# Designing a minibinder for a DUF86 domain-containing protein from Planctomycetota

Target: MNPEDQIRLRHMLDAAMEIQQYAQSSIRQDLNRDKKLVHSLVRLLEIIGKAASQTSKQLRDNVPSIPWPVLIGMRNRLIHAYFSINLDVVWSTSTEDIPPLIEELSKLFNKHYENNQ

Starting binder: QKKEDKLEEIVEKLFERKTKKLSPKIRDKVEKLFEKNWGWFRNIFDFLLQNYGDDDDGDEDDDDDELEFAEEMIEEMLEQLAKSVEKEEKKKKQ

Here is the predicted structure of the unmutated complex.
């Protein structure tokens, strides 16, 4: 795994873990009133997508358990549709889709750790 | 609901088309990996077509760009999965 991909994977994992922290301390109704929370979640999703777009094709081809096209595509649409953000989608993504992504990203660092010895 | 039926229709057609030439073993693995990420596809599809349920939009031209984007994303995922599974299976035989 090249150093640039490691940096991108770290950015993705850190952002995903931060989303998980926000989601664990919140309920769906908080999004109706707390624009700061909504903006934080959306920004973190954008960071994930940007980092994913900057990974090498070799990495993406070797790690099919991560939905690279979806992560990248979601970020592009979130940026363009900011004014009409769907809070249910933001919440569902943050609570249901992010935890499995964290698991898959963590596996990559466990493999890398093994190879670095 | 109507969005979910449309998504399932799109996925079914694209999956069959993109995996038609794959061996049954590889096709099964691609299907399982794609299904692990169904939540992502459902969520982004709901976001892209959030106004579809209004359906005063009987003119499908307004939705064509968003549907095309969704279809391209699904196609790219299936292609990536197929390549990755085939590469993995080749390594196992060595």
């Amino acid at each position: 795994m090249n150093p640039e991909d490691q940096i991108r994977l770290r950015h993705m994992l850190d952002a995903a873990m931060e989303i998980q922290q926000y989601a664990q301390s919140s309920i769906r109704q908080d999004l109706n009133r707390d624009k700061k929370l909504v903006h934080s979640l959306v920004r973190l999703l954008e960071i994930i997508g940007k980092a994913a777009s900057q990974t090498s094709k070799q990495l993406r081809d070797n790690v099919p358990s991560i939905p690279w096209p979806v992560l990248i595509g979601m970020r592009n649409r979130l940026i363009h549709a900011y004014f009409s953000i769907n809070l249910d989608v933001v919440w569902s993504t943050s609570t249901e889709d992010i935890p499995p992504l964290i698991e898959e990203l963590s596996k990559l660092f466990n493999k890398h750790y093994e190879n670095n010895q | 609901q109507k969005k979910e039926d449309k998504l399932e229709e799109i996925v079914e057609k694209l999956f069959e088309r993109k995996t038609k030439k794959l061996s049954p073993k590889i096709r099964d693995k691609v299907e399982k990996l794609f299904e692990k990420n169904w939540g992502w596809f459902r969520n982004i599809f709901d976001f892209l077509l959030q106004n579809y349920g209004d359906d005063d939009d009987g003119d499908e031209d307004d939705d064509d760009d968003e549907l095309e984007f969704a279809e391209e994303m699904i196609e790219e995922m299936l292609e990536q999965l197929a390549k990755s599974v085939e590469k993995e299976e080749k390594k196992k035989k060595q």

All structures and binding outcomes here are computed predictions, not laboratory measurements.

## Round 1: F69I + S84Y

Binder Phe69 rests on target Gly73 and Arg77, while binder Ser84 touches target Pro64 and hydrogen-bonds to the Asp61 backbone. Would the variant outcompete the starting design?

Result: Plausibly yes, and it becomes the reference, the design to beat. Ile69 only grazes target Arg77, while Tyr84 lies against target Asn62 and Pro64. A ring may cover this loop edge well, though either mutation could be responsible.

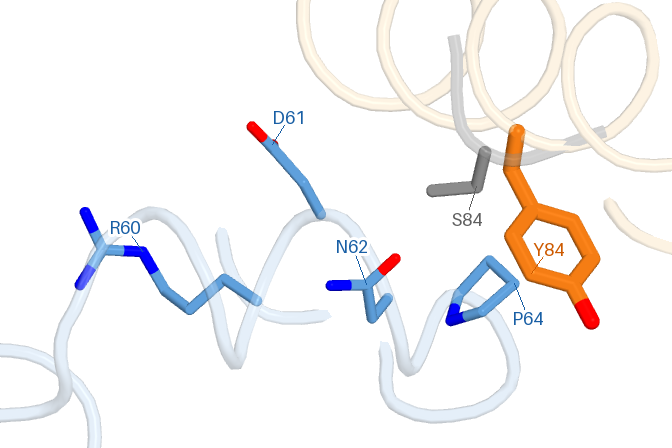
S84Y near target Asp61, Asn62 and Pro64, with the old side chain gray, the new one orange and target residues blue. Dashes in these pictures mark polar contacts in a single prediction; the discussion ignores those that don't recur across predictions.

## Round 2: W40Y + N43L

Binder Trp40 covers a largely hydrophobic target patch including Val70, Leu71 and Met74. Binder Asn43 hydrogen-bonds to target Thr93 and Asp97. Does swapping both change the hold?

Result: Yes, the predicted hold is far weaker, with no reliable pose. Leucine cannot make those side-chain hydrogen bonds, which may matter, but the two effects cannot be separated.

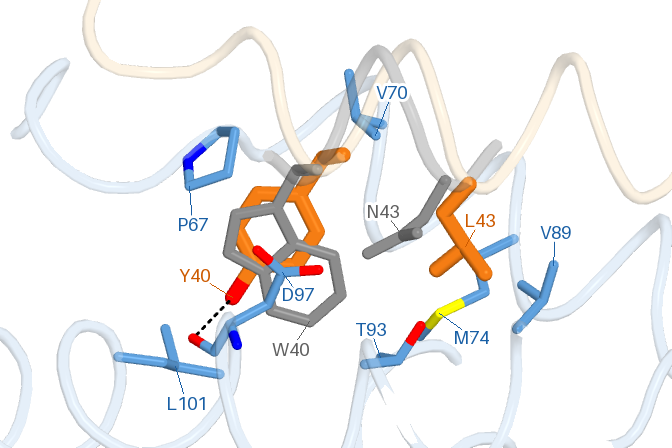
W40Y + N43L near target Val70, Met74, Thr93 and Asp97.

## Round 3: W40R

Binder Trp40 still covers that hydrophobic target patch. Would W40R count as affinity-maturing?

Result: Yes, predicted affinity improves, and this becomes the reference. The pose shifts: Arg40 forms salt bridges with target Glu103 and Glu104, and binder Phe41 moves onto target Pro67 and Pro100. Charge pairing and repacking apparently outweigh the lost tryptophan contacts.

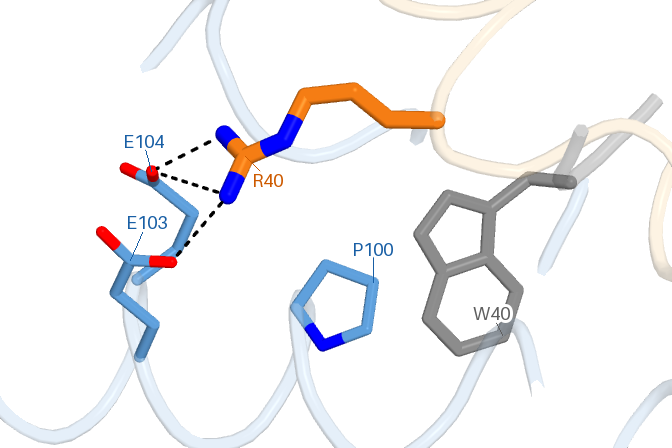
W40R near target Glu103 and Glu104, with the old binder laid onto the new pose.

## Round 4: L81A + Y84D

Binder Leu81 and Tyr84 both touch target Pro64, and Tyr84 also meets target Asn62. Is the variant better, worse or equivalent?

Result: A far worse binder is predicted, and no convincing complex emerges. Both replacements are smaller and probably leave the target's proline uncovered.

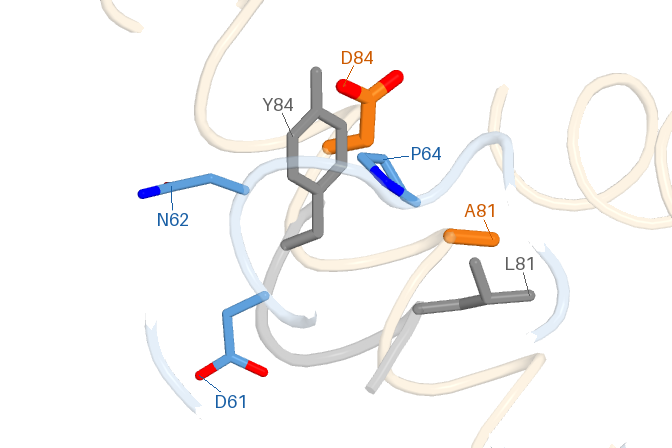
L81A + Y84D near target Asp61, Asn62 and Pro64.

## Round 5: N43Y + Y84I

Binder Asn43 now hydrogen-bonds to target Ser92, Glu96 and Asp97, while binder Tyr84 covers target Asn62 and Pro64. Is this pair worth pursuing?

Result: No, it is expected to bind far worse, and its placement is uncertain. Tyrosine may be too bulky at 43, or isoleucine a poor substitute for the ring at 84.

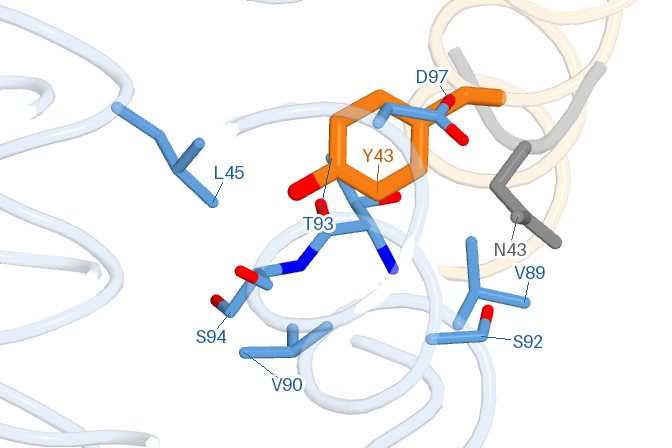
N43Y near target Ser92, Thr93 and Asp97, laid onto the earlier pose.

## Round 6: L33W + F41M + F47Y

Binder Leu33 grazes target Pro64, and binder Phe41 contacts target Pro67, Pro100 and Leu101. Binder Phe47 sits among target Leu45, Met74, Leu78, Val89, Val90 and Thr93. Are these mutations likely to hurt?

Result: Yes, the predicted interaction suffers badly, leaving no dependable pose. Burying a hydroxyl in Phe47's greasy site could be costly, though the other mutations may contribute.

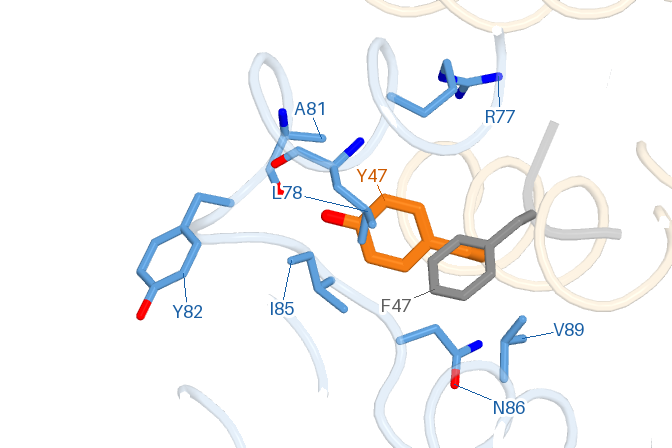
F47Y near target Leu78, Ala81 and Val89, laid onto the earlier pose.

## Round 7: E66G

Binder Glu66, on helix 3, forms a salt bridge with target Arg77. Would E66G outcompete the reference?

Result: Plausibly not; they look evenly matched, so the reference stays. Gly66 hydrogen-bonds to target Arg77 through its backbone, suggesting the salt bridge is replaceable.

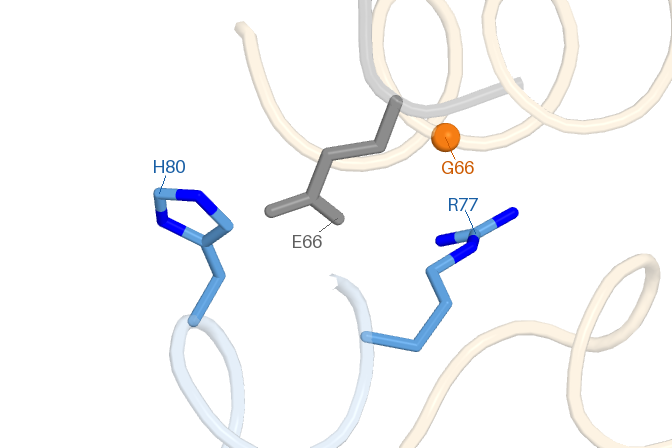
E66G near target Arg77 and His80.

## Round 8: L49V + M77W

Binder Leu49 brushes target Arg77, and binder Met77 rests on target Pro67 and Pro69. Does the variant hold on any differently?

Result: Not really; the predicted hold is similar, and neither mutation is kept. Val49 makes no lasting contact. Trp77 retains both prolines and hydrogen-bonds to the target's Pro64 backbone, but binder Asn37 loses its bond there, perhaps an even trade.

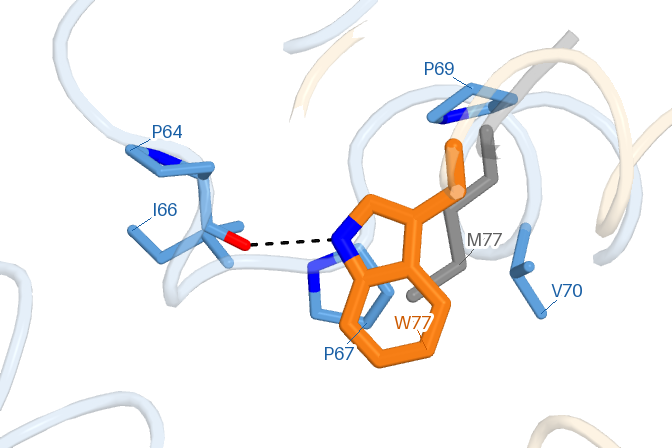
M77W near target Pro64, Pro67 and Pro69.

## Round 9: I44R

Binder Ile44 nestles against target Val70, Leu71, Met74 and Asp97. Would I44R mature affinity?

Result: No, predicted affinity erodes sharply, and no credible pose is found. Despite the nearby aspartate, this site is mostly hydrophobic and probably cannot bury a long, charged side chain.

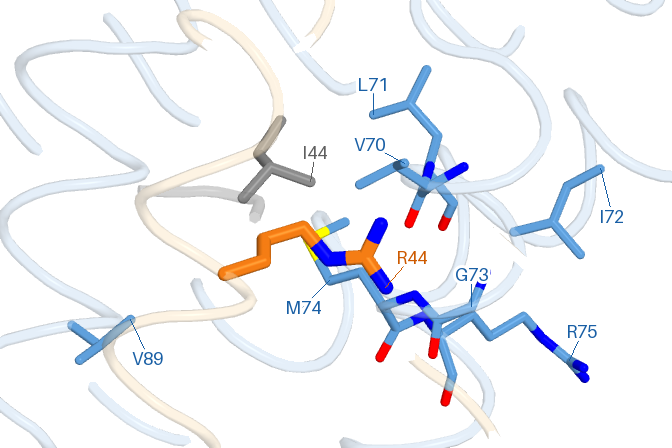
I44R near target Val70, Leu71 and Met74, laid onto the earlier pose.

## Round 10: L48M + Q80K

Binder Leu48 touches target Val70 and Gly73, with a backbone hydrogen bond to Arg77. Binder Gln80 touches target Pro69. Better binder, worse or equivalent?

Result: Worse, by prediction, so both are dropped. Met48 trades target Val70 for packing against Arg77. Lys80 pairs with target Asp61 but approaches target Lys57. Lost hydrophobic contact or charge repulsion could explain the decline.

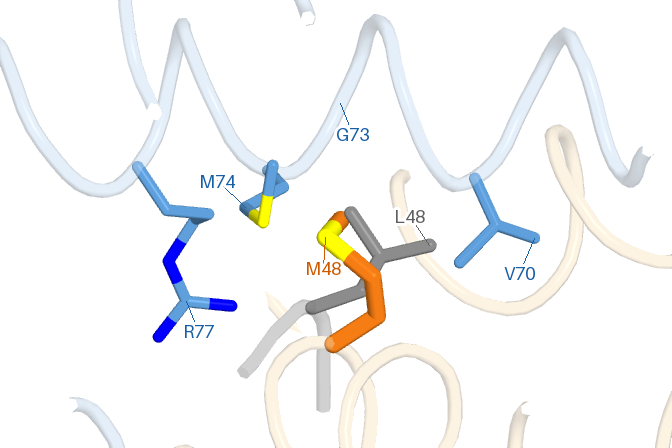
L48M near target Val70, Gly73 and Arg77.

## Round 11: Q50D + Y52W

Binder Gln50 skims target Arg77 and Asn86, and binder Tyr52, in a loop, leans on that arginine. Is the variant worth pursuing?

Result: Not for binding, which is predicted to stay level. Asp50 hydrogen-bonds to both target residues, and Trp52 extends to target Leu78, Ala81 and Ile85. The contacts do not explain why nothing is gained.

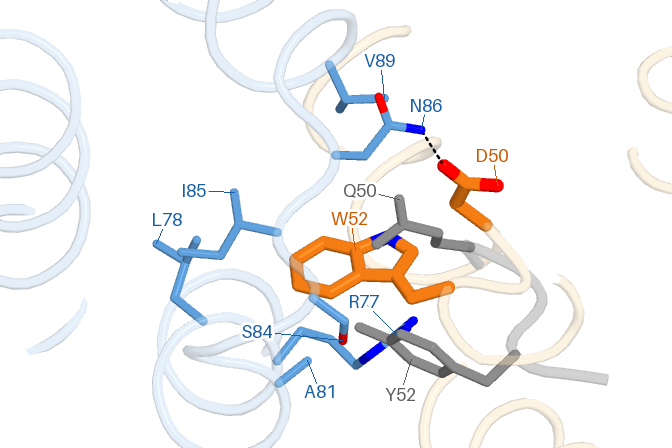
Q50D + Y52W near target Arg77, Leu78, Ile85 and Asn86.

## Round 12: Q80L

Binder Gln80 touches target Pro69. Is Q80L likely to hurt the interaction?

Result: No, the modelled interaction stays about the same, and the reference stands. Leu80 adds target Arg60, Pro64 and Trp68, while binder Tyr52 leaves target Arg77. Extra packing at 80 seems to bring little net benefit.

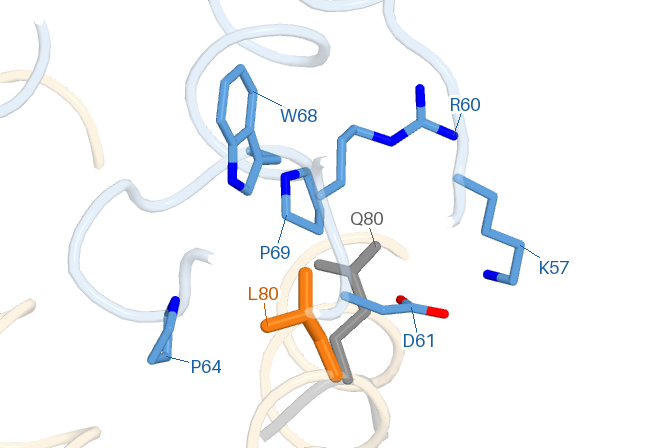
Q80L near target Arg60, Pro64, Trp68 and Pro69.

## Round 13: L33Q + F41E

Binder Leu33 hardly reaches target Pro64, while binder Phe41 sits against target Pro67, Pro100 and Leu101. Would the variant outcompete the reference?

Result: No, it would plausibly lose by a wide margin, and its pose is unresolved. Glu41 is the likelier cause, since it brings negative charge to a nonpolar site near target Asp97.

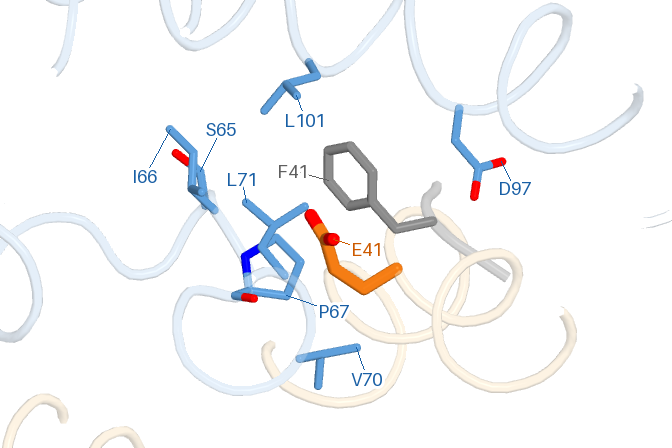
F41E near target Pro67, Asp97 and Leu101, laid onto the earlier pose.

## Round 14: M77G

Binder Met77 lies on target Pro67 and Pro69. Does removing its side chain change the hold?

Result: Not really; the computed hold is comparable, and Met77 stays. Gly77 scarcely reaches target Pro69, but binder Phe45 picks up target Pro67. Together with round 8, this suggests a tolerant position.

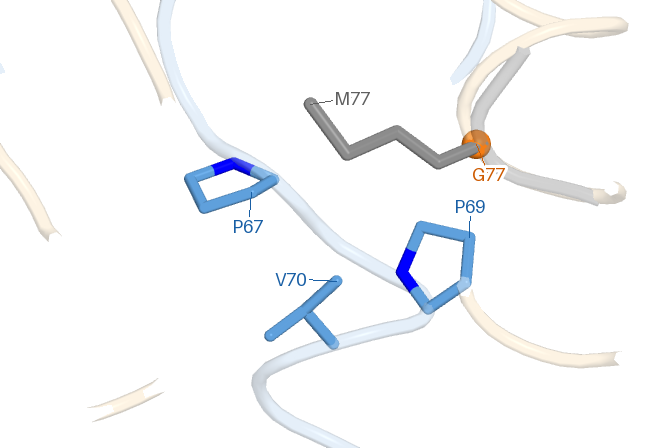
M77G near target Pro67, Pro69 and Val70.

## Round 15: F41H

Binder Phe41 contacts target Pro67, Pro100 and Leu101. Would F41H be affinity-maturing?

Result: No, predicted affinity falls. His41 keeps those contacts and hydrogen-bonds to the target's Asp97 backbone, but binder Arg40 loses its bridge to target Glu103. The site seems to prefer a nonpolar ring, consistent with the methionine and glutamate variants.

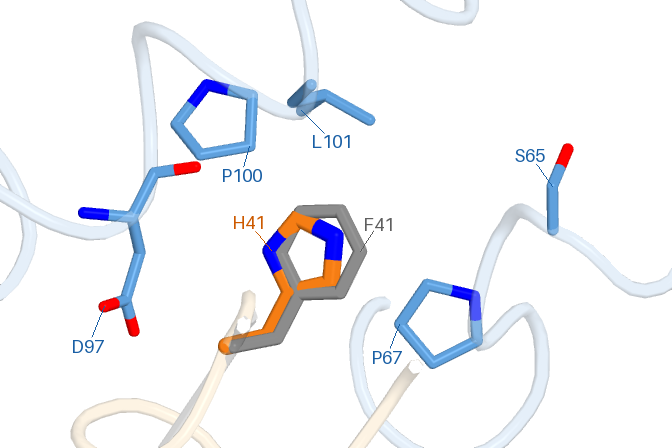
F41H near target Pro67, Asp97, Pro100 and Leu101.

## Round 16: F45V + E66Y + A70E

Binder Phe45 touches target Val70, binder Glu66 pairs with target Arg77, and binder Ala70 has no stable target contact. Is the variant better, worse or equivalent?

Result: It is predicted to be far worse. Val45 still touches target Val70, while Tyr66 and Glu70 make no persistent contact. Binder Ile44 and Phe47 lose some packing, so the mutations may unsettle the hydrophobic center indirectly.

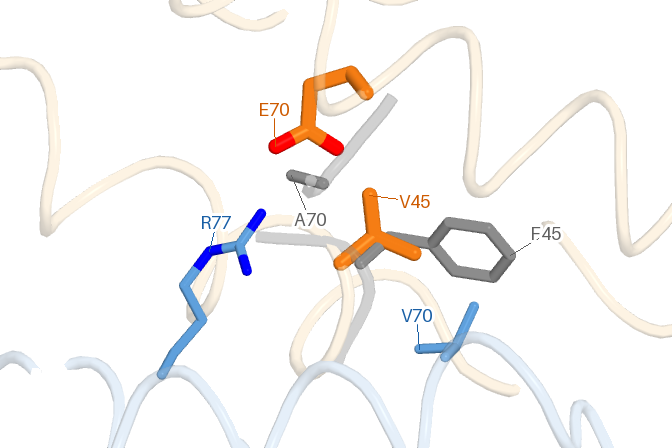
F45V + A70E near target Val70 and Arg77.

## Round 17: N37V + N43H + E76Q

Binder Asn37 hydrogen-bonds to the target's Pro64 backbone, and binder Asn43 to target Ser92, Glu96 and Asp97. Binder Glu76 touches target Pro69. Is the variant worth pursuing?

Result: Yes, it is predicted to bind better and becomes the reference. Val37 meets target Ser65 and Pro67, and Gln76 stays on target Pro69. His43 lies against target Ser92, Thr93, Glu96 and Asp97, with backbone hydrogen bonds to Thr93 and Asp97. Improved packing may help, but no single mutation can be credited.

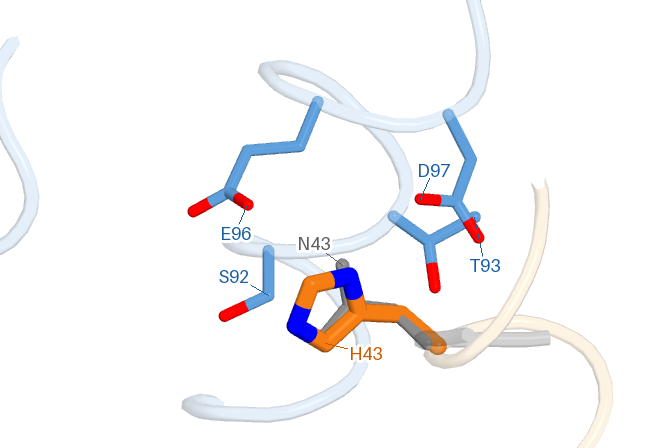
N43H near target Ser92, Thr93, Glu96 and Asp97.

## What does this target want from a binder?

The best design carries N37V + W40R + N43H + F69I + E76Q + S84Y. It has a confidently modelled interface and is predicted to bind far better than the start.

Final binder: QKKEDKLEEIVEKLFERKTKKLSPKIRDKVEKLFEKVWGRFRHIFDFLLQNYGDDDDGDEDDDDDELEIAEEMIEQMLEQLAKYVEKEEKKKKQ

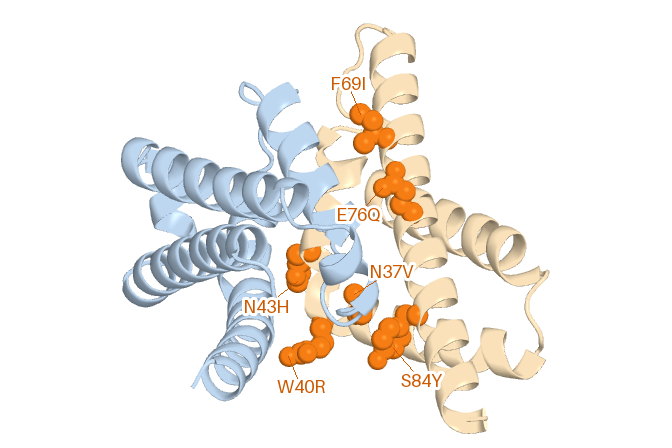
The final complex, with the target pale blue, the binder pale orange and side chains that differ from the start as orange spheres.

The predictions favor a hydrophobic center on binder helix 2: Phe41 against target Pro67, Pro100 and Leu101; Ile44 against target Val70, Leu71 and Met74; and Phe47 among target Met74, Leu78 and Val89. Beside it, they favor a positive Arg40 facing target Glu103 and Glu104.

With less certainty, because these positions changed alongside others, they favor a small nonpolar residue at binder position 37, a compact polar one such as histidine at 43, and Leu81 and Tyr84 covering target Pro64. Binder positions 66, 77 and 80 each accept a substitution with little predicted effect.

The predictions argue against charge at binder position 44, polar replacements at 41, and shrinking 81 and 84 together. Added contacts at the edges do not by themselves improve predicted binding.